Side-chain changes in a minibinder against a bacterial N-acetyltransferase domain

The starting design was a helical minibinder of 65 residues, modelled against the strands and neighbouring loops of a bacterial N-acetyltransferase domain-containing protein.

Target sequence: MMTPHRIEISDQPNTEAEHLLGSSLAAFNEAITGFNDRQPLTVLIKDPDTAQIVGGITGKTTLGMAFLDLFHLPEHLRGSGLGSELLQAFENEARRRGCRHAVLYTLSFQAPGFYEKHGWVKFGEVPCEPAGSSRVFLSKPL

Starting binder: SEEDEENELTLKKILYIFGDDEVPLLAMVSYYAKRKGIDEEAVVDFLRRNGLSEEFIELFRQLMK

Predicted complex (target, then binder):
Amino acid sequence: MMTPHRIEISDQPNTEAEHLLGSSLAAFNEAITGFNDRQPLTVLIKDPDTAQIVGGITGKTTLGMAFLDLFHLPEHLRGSGLGSELLQAFENEARRRGCRHAVLYTLSFQAPGFYEKHGWVKFGEVPCEPAGSSRVFLSKPL
Amino acid sequence: SEEDEENELTLKKILYIFGDDEVPLLAMVSYYAKRKGIDEEAVVDFLRRNGLSEEFIELFRQLMK
């Protein structure tokens, strides 16, 4: 028989090893849980001349639910309906994936009314910094 | 029960997926618990067994009110 496996110690970064070990751990966890359906969901706005990303939504879907993580629209693009288009695109893609629920939180000084106009419903609120501010938690059936 | 087991498994998956990100974790656990009608104390016991702080648990209780 060939020799036993060789153990090697390194003090260098190794992107390939990190990816391999991370993928192997993900496969092990999936085998235990019987399920790994986490999937990124990103909606982007690009500058029509430069193709640079200037805004959008990031989030993920899992377990029949969509979580909206970040939503950014530069000030000069606000007031034109683009925010509504981005939110609808996020919701539609989540719905296409089979999600029946969407969840987000936002800060009380960041327009929670925008989400409410689109059928999102507050389900909770907790105080946060700075004083007088809160995190507002919203959901929507899809 | 079978529903209780399914709920606990789903809560474990939420914890695994969002556990590095406390506020998204709070959002997802709280929403799931409300949607499924899971008893608040059962979720608190789950959170405590899985090492969540009493501070996090207090925020969860606030969202369940």

The binder's second helix supplied most of the interface, laying Val23, Pro24, Leu26, Ala27, Met28 and Tyr31 over a largely hydrophobic surface that included target Met65, Phe67, Val103, Tyr105, Phe123 and Phe137. The first helix reached the area around target Thr62, and the fourth lay near target Val126. All structures and verdicts on binding here came from computation, with no experimental measurement behind them. Each candidate was made from, and compared with, the best design so far, called the reference.

The first candidate, p.Arg35Gln in the second helix, ranked far lower than the start. Arginine had both rested against target His101 and hydrogen-bonded to it, whereas the shorter glutamine kept only the packing. A polar amide left at the interface without that partner may have been a poor trade.

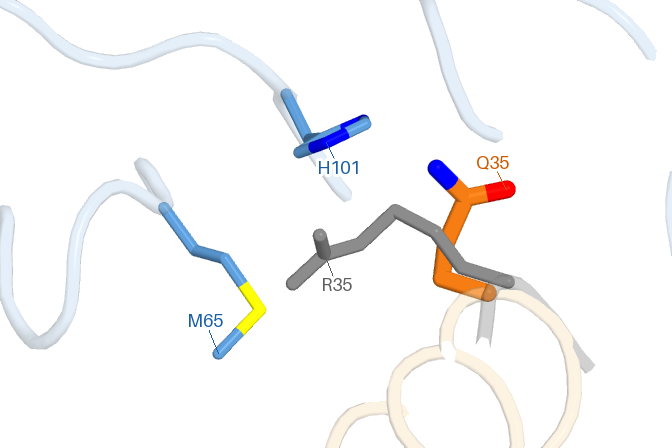
The binder's p.Arg35Gln beside target Met65 and His101, with the old side chain gray, the new one orange and target residues blue. Here and below, any dashes link polar atoms that lie close in one sampled model; the text goes by what most predictions agree on, which may be fewer bonds.

One turn earlier, p.Tyr31Phe was predicted to stabilize the complex and became the reference. Removing the hydroxyl cost a hydrogen bond to target His101, but the ring still met target His101, Val103, Phe123 and Ser139, and now reached Met65 too. Elsewhere, binder Ile17 lost touch with target Arg38. The mostly nonpolar surroundings of position 31 probably suited a plain aromatic ring.

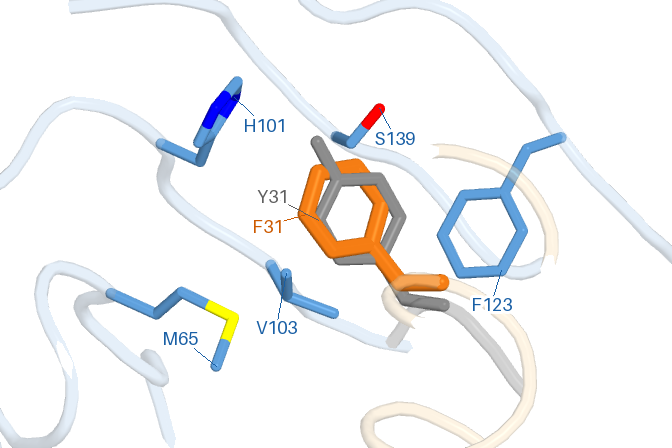
The p.Tyr31Phe site among target Met65, His101, Val103, Phe123 and Ser139.

The pair p.Tyr16Leu/p.Leu63Phe was predicted to be strongly deleterious. In the first helix, binder Tyr16 had only grazed target Asn29 and Thr33, while binder Leu63 in the fourth had lain against target Gly124, Glu125, Val126 and Phe137. The candidate could not be placed reliably on the target, and the two effects could not be separated.

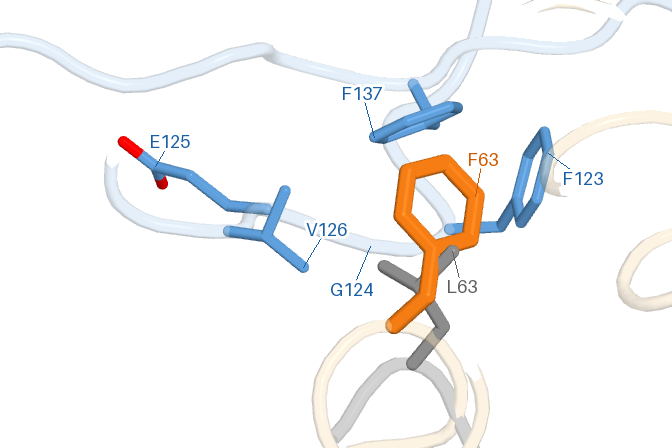
The p.Leu63Phe mutation, overlaid on the earlier pose, with target Phe123, Gly124, Glu125, Val126 and Phe137.

With p.Tyr16Gln/p.Phe31Ala, the design ranked far lower and had no dependable binding geometry. Alanine removed the ring that had spanned the patch between target Met65 and Phe123. That seems a likelier cause than disturbing the light contacts of binder Tyr16, although neither mutation was tried alone.

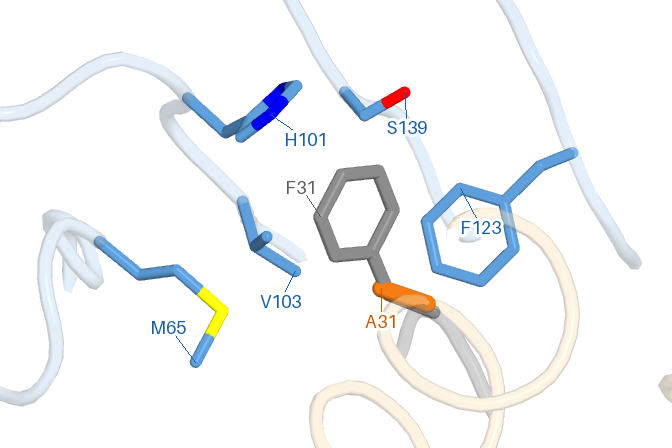
The p.Phe31Ala mutation, overlaid on the earlier pose, with target Met65, His101, Val103, Phe123 and Ser139.

In the loop between the first two helices, p.Asp20Ile was predicted to destabilize the complex severely. Aspartate had merely brushed target Leu25, which hardly explains why the candidate's placement became uncertain. Aspartate often suits tight turns, so a branched isoleucine may have strained the binder's own loop.

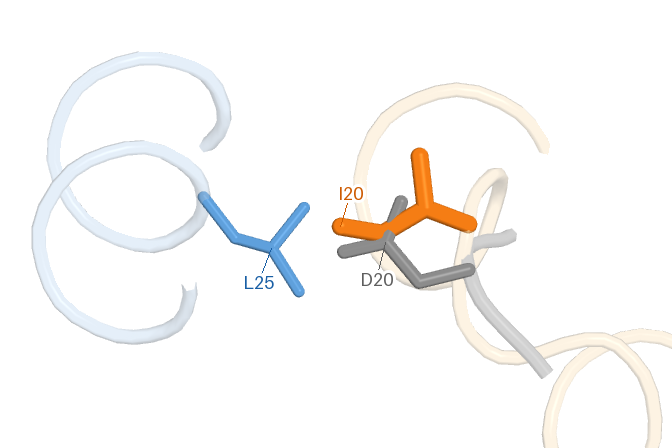
The p.Asp20Ile site next to target Leu25.

Next came p.Ile14Val/p.Phe31Met, which ranked far lower and gave no trustworthy model of the complex. Binder Ile14, in the first helix, had been in marginal contact with target Leu63 and Met65. Valine shortened it, while methionine replaced the flat, well-surrounded ring at position 31 with a flexible chain. Both stayed hydrophobic, suggesting that shape mattered at one site or both.

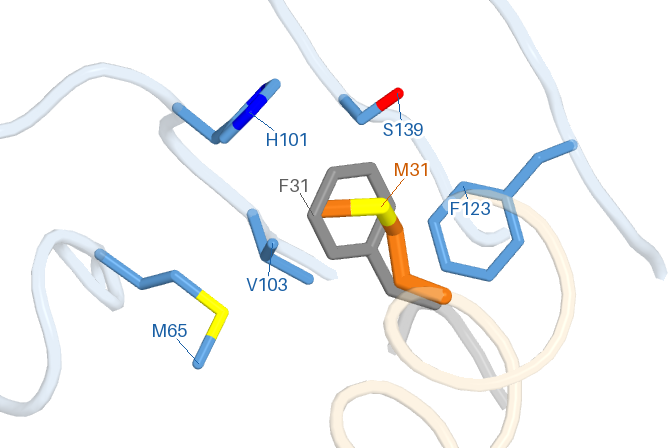
The p.Phe31Met mutation, overlaid on the earlier pose, with target Met65, His101, Val103, Phe123 and Ser139.

The combination p.Lys13Glu/p.Leu63Phe was predicted to be about neutral and was not kept. Lysine, in the first helix, had leaned on target Phe35 and Leu63. Glutamate left Phe35 but formed a salt bridge with target Arg38 and hydrogen bonds with target Asn29 and Thr62. The new phenylalanine exchanged target Glu125 for Phe123. Binder Leu9 also gained target Phe28, Asn29 and Ile32, while binder Ile17, Phe18 and Lys34 parted from target Leu63, Thr62 and Phe123, respectively. Gains and losses may have cancelled.

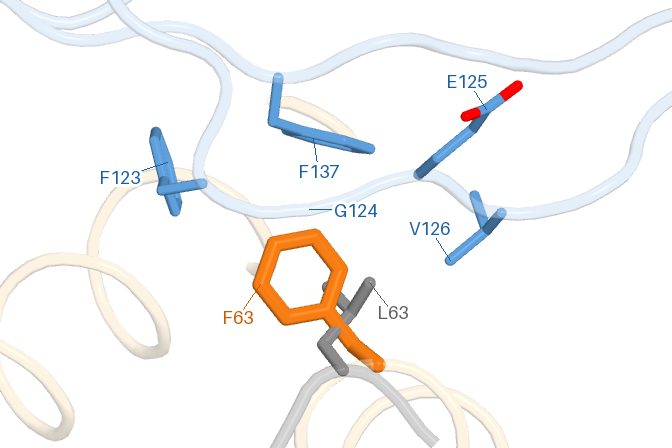
The p.Leu63Phe site with target Phe123, Gly124, Glu125, Val126 and Phe137, the old binder overlaid on the new pose.

In the middle of the second helix, p.Ala27Leu was predicted to be highly deleterious. Alanine had sat against target Phe137, and no convincing arrangement emerged with leucine. The helix probably lay too close to the target's strands here to admit a larger side chain.

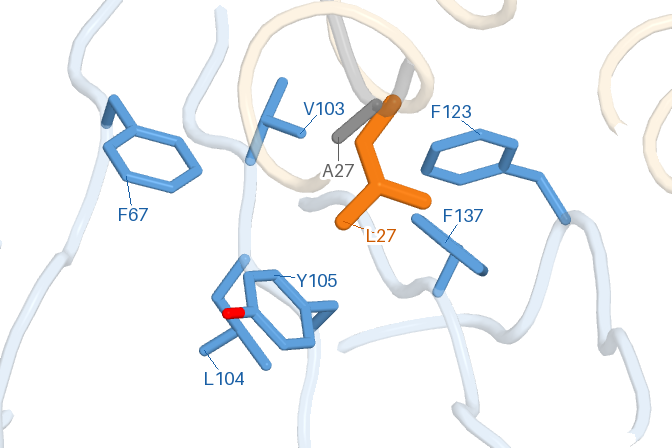
The p.Ala27Leu mutation, overlaid on the earlier pose, with target Phe67, Val103, Leu104, Tyr105, Phe123 and Phe137.

Farther along that helix, p.Lys34Tyr ranked far below the reference. Lysine had rested on target Phe123, as its long hydrocarbon stem allows. Tyrosine can in principle stack on such a ring, but this candidate had no reliable placement, perhaps because the rigid side chain could not adjust as lysine did.

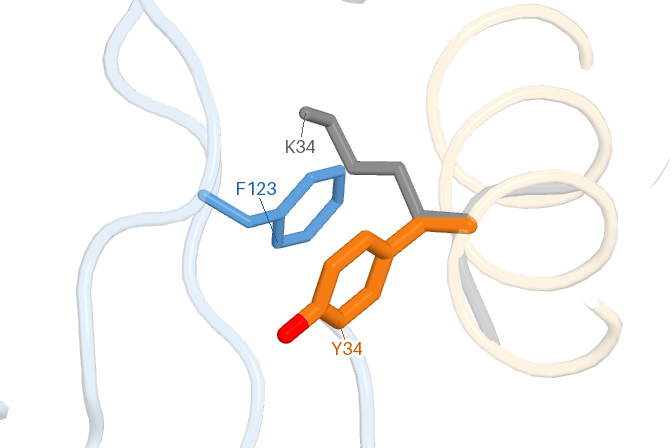
The p.Lys34Tyr mutation, overlaid on the earlier pose, beside target Phe123.

For p.Lys34Glu/p.Leu63Lys, the prediction was a large destabilization, with no settled binding mode. One mutation reversed the charge beside target Phe123, and the other put a charge where leucine had covered target Val126 and Phe137. Burying a charge against nonpolar groups is costly, but either mutation could have been responsible.

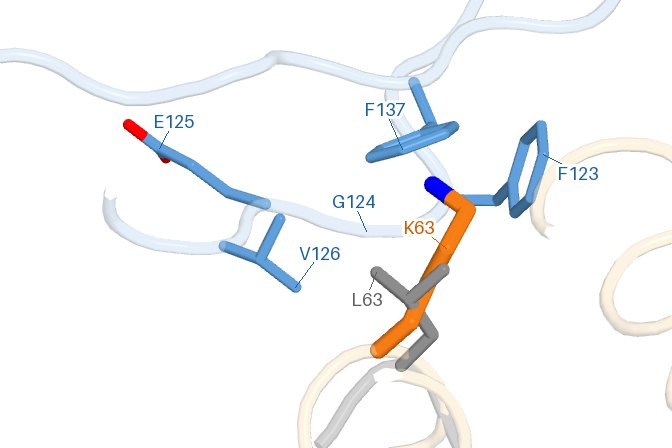
The p.Leu63Lys mutation, overlaid on the earlier pose, with target Phe123, Gly124, Glu125, Val126 and Phe137.

Back in the first helix, p.Lys13Asn/p.Ile14Thr ranked much lower and left the binder's position unresolved. The original pair had touched target Phe35, Leu63 and, faintly, Met65. The replacements offered less nonpolar surface and are less favorable in helices, so packing, folding or both may have suffered.

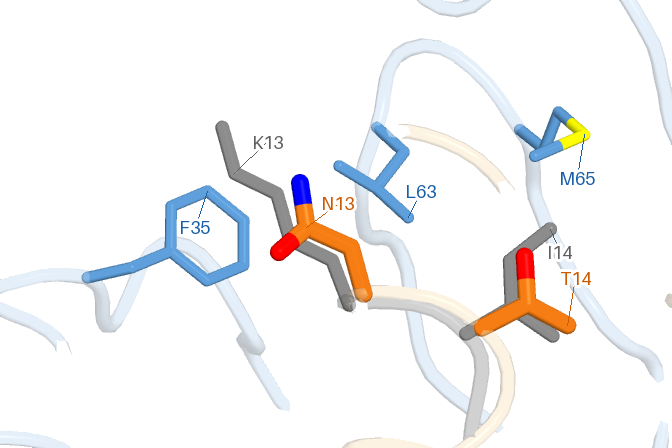
The p.Lys13Asn/p.Ile14Thr pair, overlaid on the earlier pose, with target Phe35, Leu63 and Met65.

The candidate p.Ser30Val/p.Ile38Val was predicted to be strongly deleterious and yielded no credible complex. Binder Ser30, in the second helix, had only skimmed target Phe123, and binder Ile38, in a loop, had no consistent target partner. These contacts did not explain the drop.

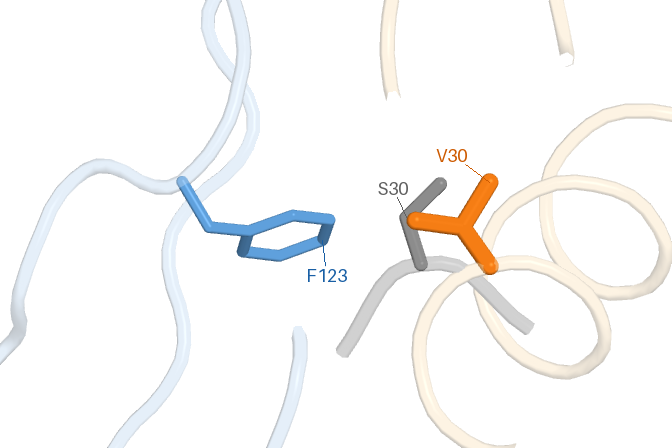
The p.Ser30Val site beside target Phe123.

The single mutation p.Lys13Gln ranked lower. Glutamine stayed on target Leu63 but exchanged target Phe35 for Asn29, while binder Ile17 gained target Arg38 and lost target Leu63. Giving up nonpolar contacts, without the polar bonds that glutamate had made here, may account for the decline.

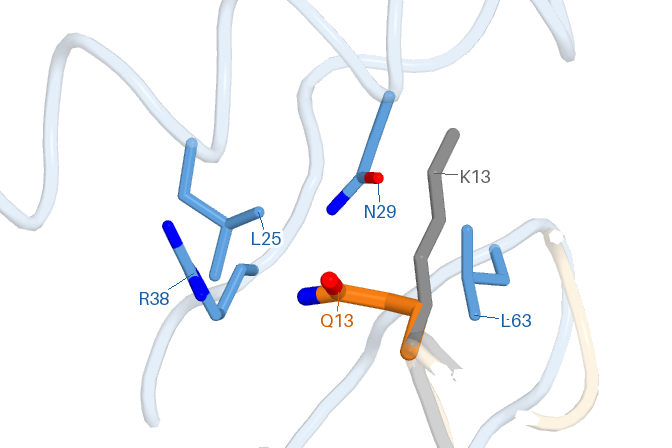
The p.Lys13Gln site with target Leu25, Asn29, Arg38 and Leu63, the old binder overlaid on the new pose.

In the fourth helix, p.Leu59Ile was predicted to destabilize the complex greatly. Both side chains touched target Val126, so the contacts offered no explanation. Isoleucine branches closer to the backbone, which might have disturbed the helix or its packing within the binder.

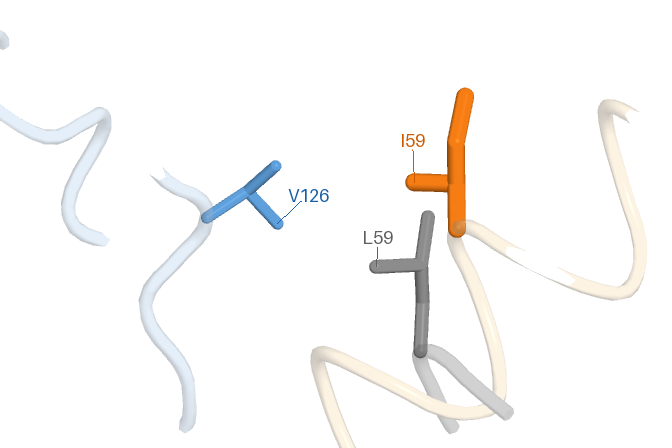
The p.Leu59Ile site against target Val126.

At the same position, p.Leu59Val ranked far lower too, this time without a reliable fit to the target. Valine shares isoleucine's early branch and has less reach toward target Val126. Together, the two candidates suggested a preference for leucine's particular shape.

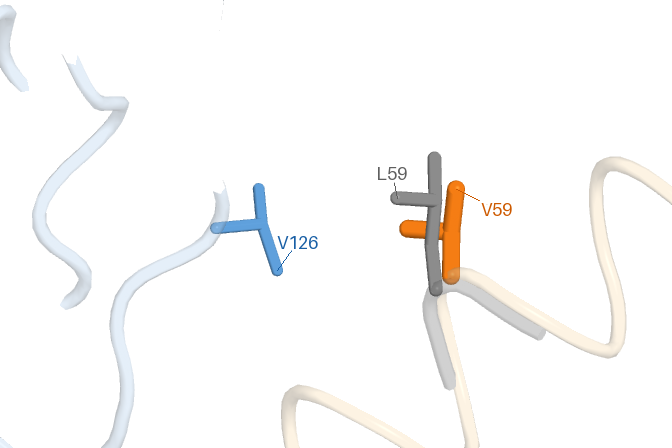
The p.Leu59Val mutation, overlaid on the earlier pose, with target Val126.

Near the start of the second helix, p.Val23Trp was predicted to be beneficial and joined p.Tyr31Phe in the reference. Tryptophan kept valine's contacts with target Tyr105, Arg135 and Phe137 and extended to Val126, although binder Leu26 lost contact with target Phe137. The broad indole ring plausibly covered these aromatic and arginine side chains more fully.

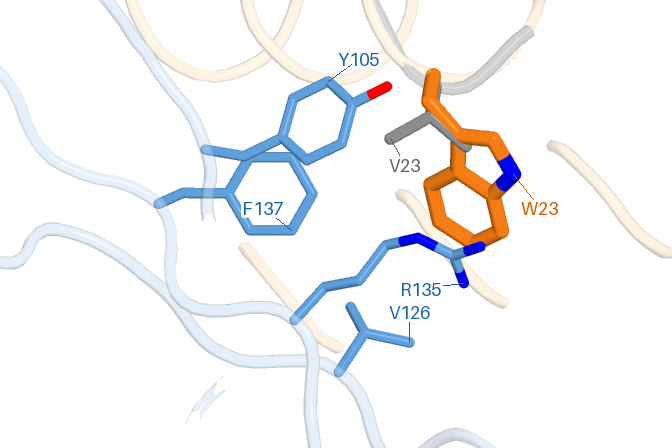
The p.Val23Trp site among target Tyr105, Val126, Arg135 and Phe137.

On that background, p.Ala27Glu ranked far lower, and its position on the target was uncertain. Glutamate brought both bulk and charge to the spot where alanine met target Phe137. As with leucine, lack of room was a likely cause.

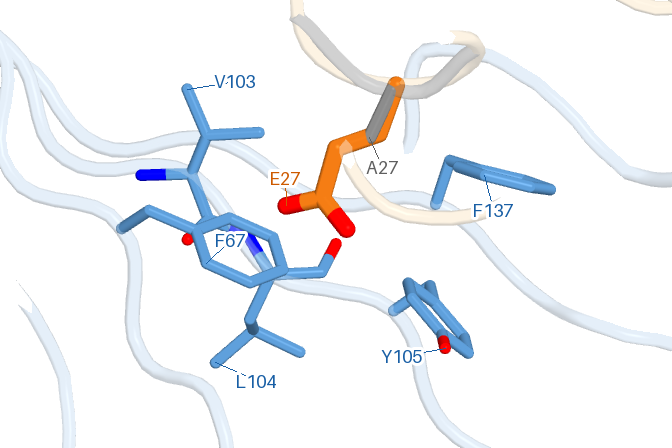
The p.Ala27Glu mutation, overlaid on the earlier pose, with target Phe67, Val103, Leu104, Tyr105 and Phe137.

The pair p.Arg35Leu/p.Leu63Val was predicted to stabilize the complex, and both mutations were carried forward. Binder Leu35 lay against target His101 without arginine's hydrogen bond. Binder Val63 kept target Phe137, gave up Gly124 and Val126, and gained Phe123. Meanwhile binder Leu26 regained target Phe137, and binder Gln62 reached target Val126. Glutamine at position 35 had lost the same hydrogen bond, so a nonpolar side chain may tolerate that loss better, but neither mutation could be credited alone.

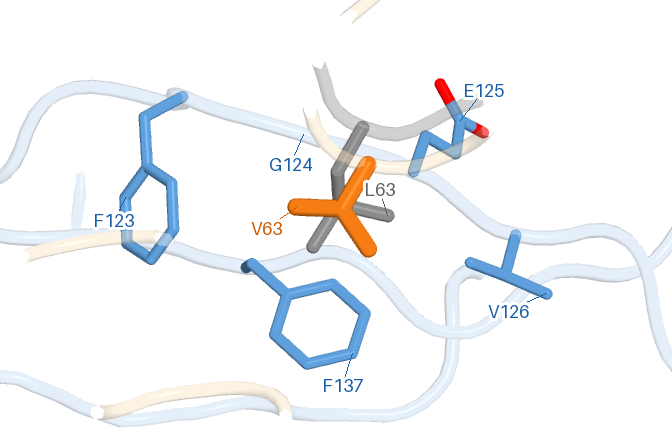
The p.Leu63Val site with target Phe123, Gly124, Glu125, Val126 and Phe137.

Early in the second helix, p.Pro24Leu ranked lower than the reference. Proline had fitted against target Phe67 and Tyr105. Leucine retained only Phe67, and binder Phe18 came away from target Lys60. Proline's compact ring, well tolerated in a helix's first turn, probably matched this spot more closely.

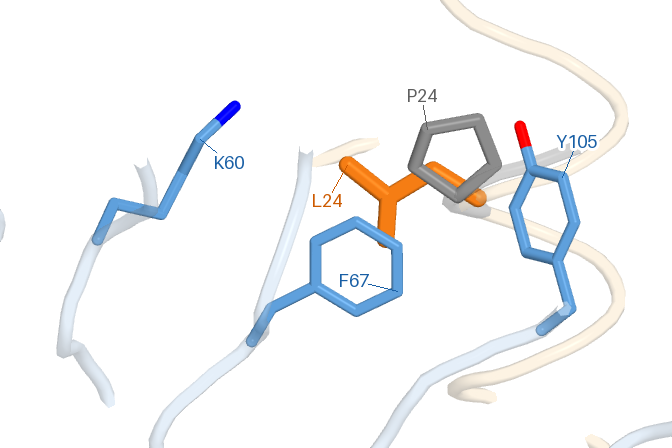
The p.Pro24Leu site with target Lys60, Phe67 and Tyr105.

The best design overall carried p.Val23Trp/p.Tyr31Phe/p.Arg35Leu/p.Leu63Val. It ranked far higher than the start, and its interface was predicted with confidence. In this model, binder Lys34 also hydrogen-bonded to the backbone of target Phe123, and binder Trp23 no longer reached target Val126.

Final binder: SEEDEENELTLKKILYIFGDDEWPLLAMVSFYAKLKGIDEEAVVDFLRRNGLSEEFIELFRQVMK

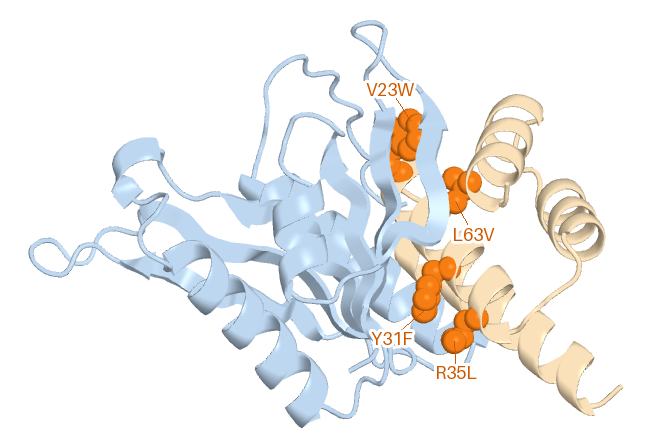
The whole final complex, with the target pale blue, the binder pale orange and side chains that differ from the start as orange spheres.

For this target, the predictions favored a largely nonpolar helix face fitted closely to the strands. On the binder, that meant a large aromatic at position 23 against target Tyr105, Arg135 and Phe137, proline at 24, a small alanine at 27, and phenylalanine at 31 among target Met65, His101, Val103 and Phe123. Binder Ile17, Phe18, Leu26 and Met28 also carried contacts but were never varied. Around this core, the favored binder kept lysines at 13 and 34 and leucine at 59, and combined leucine at 35 with valine at 63.

The predictions argued against bulk at binder position 27, isoleucine at 20, leucine at 24, tyrosine at 34, glutamine at 13 or 35, and early-branching side chains at 59. Losing the ring at 31 or placing a charge at 63 also looked unfavorable, though only paired mutations tested these. Overall, they appeared to favor well-fitted packing over additional hydrogen bonds.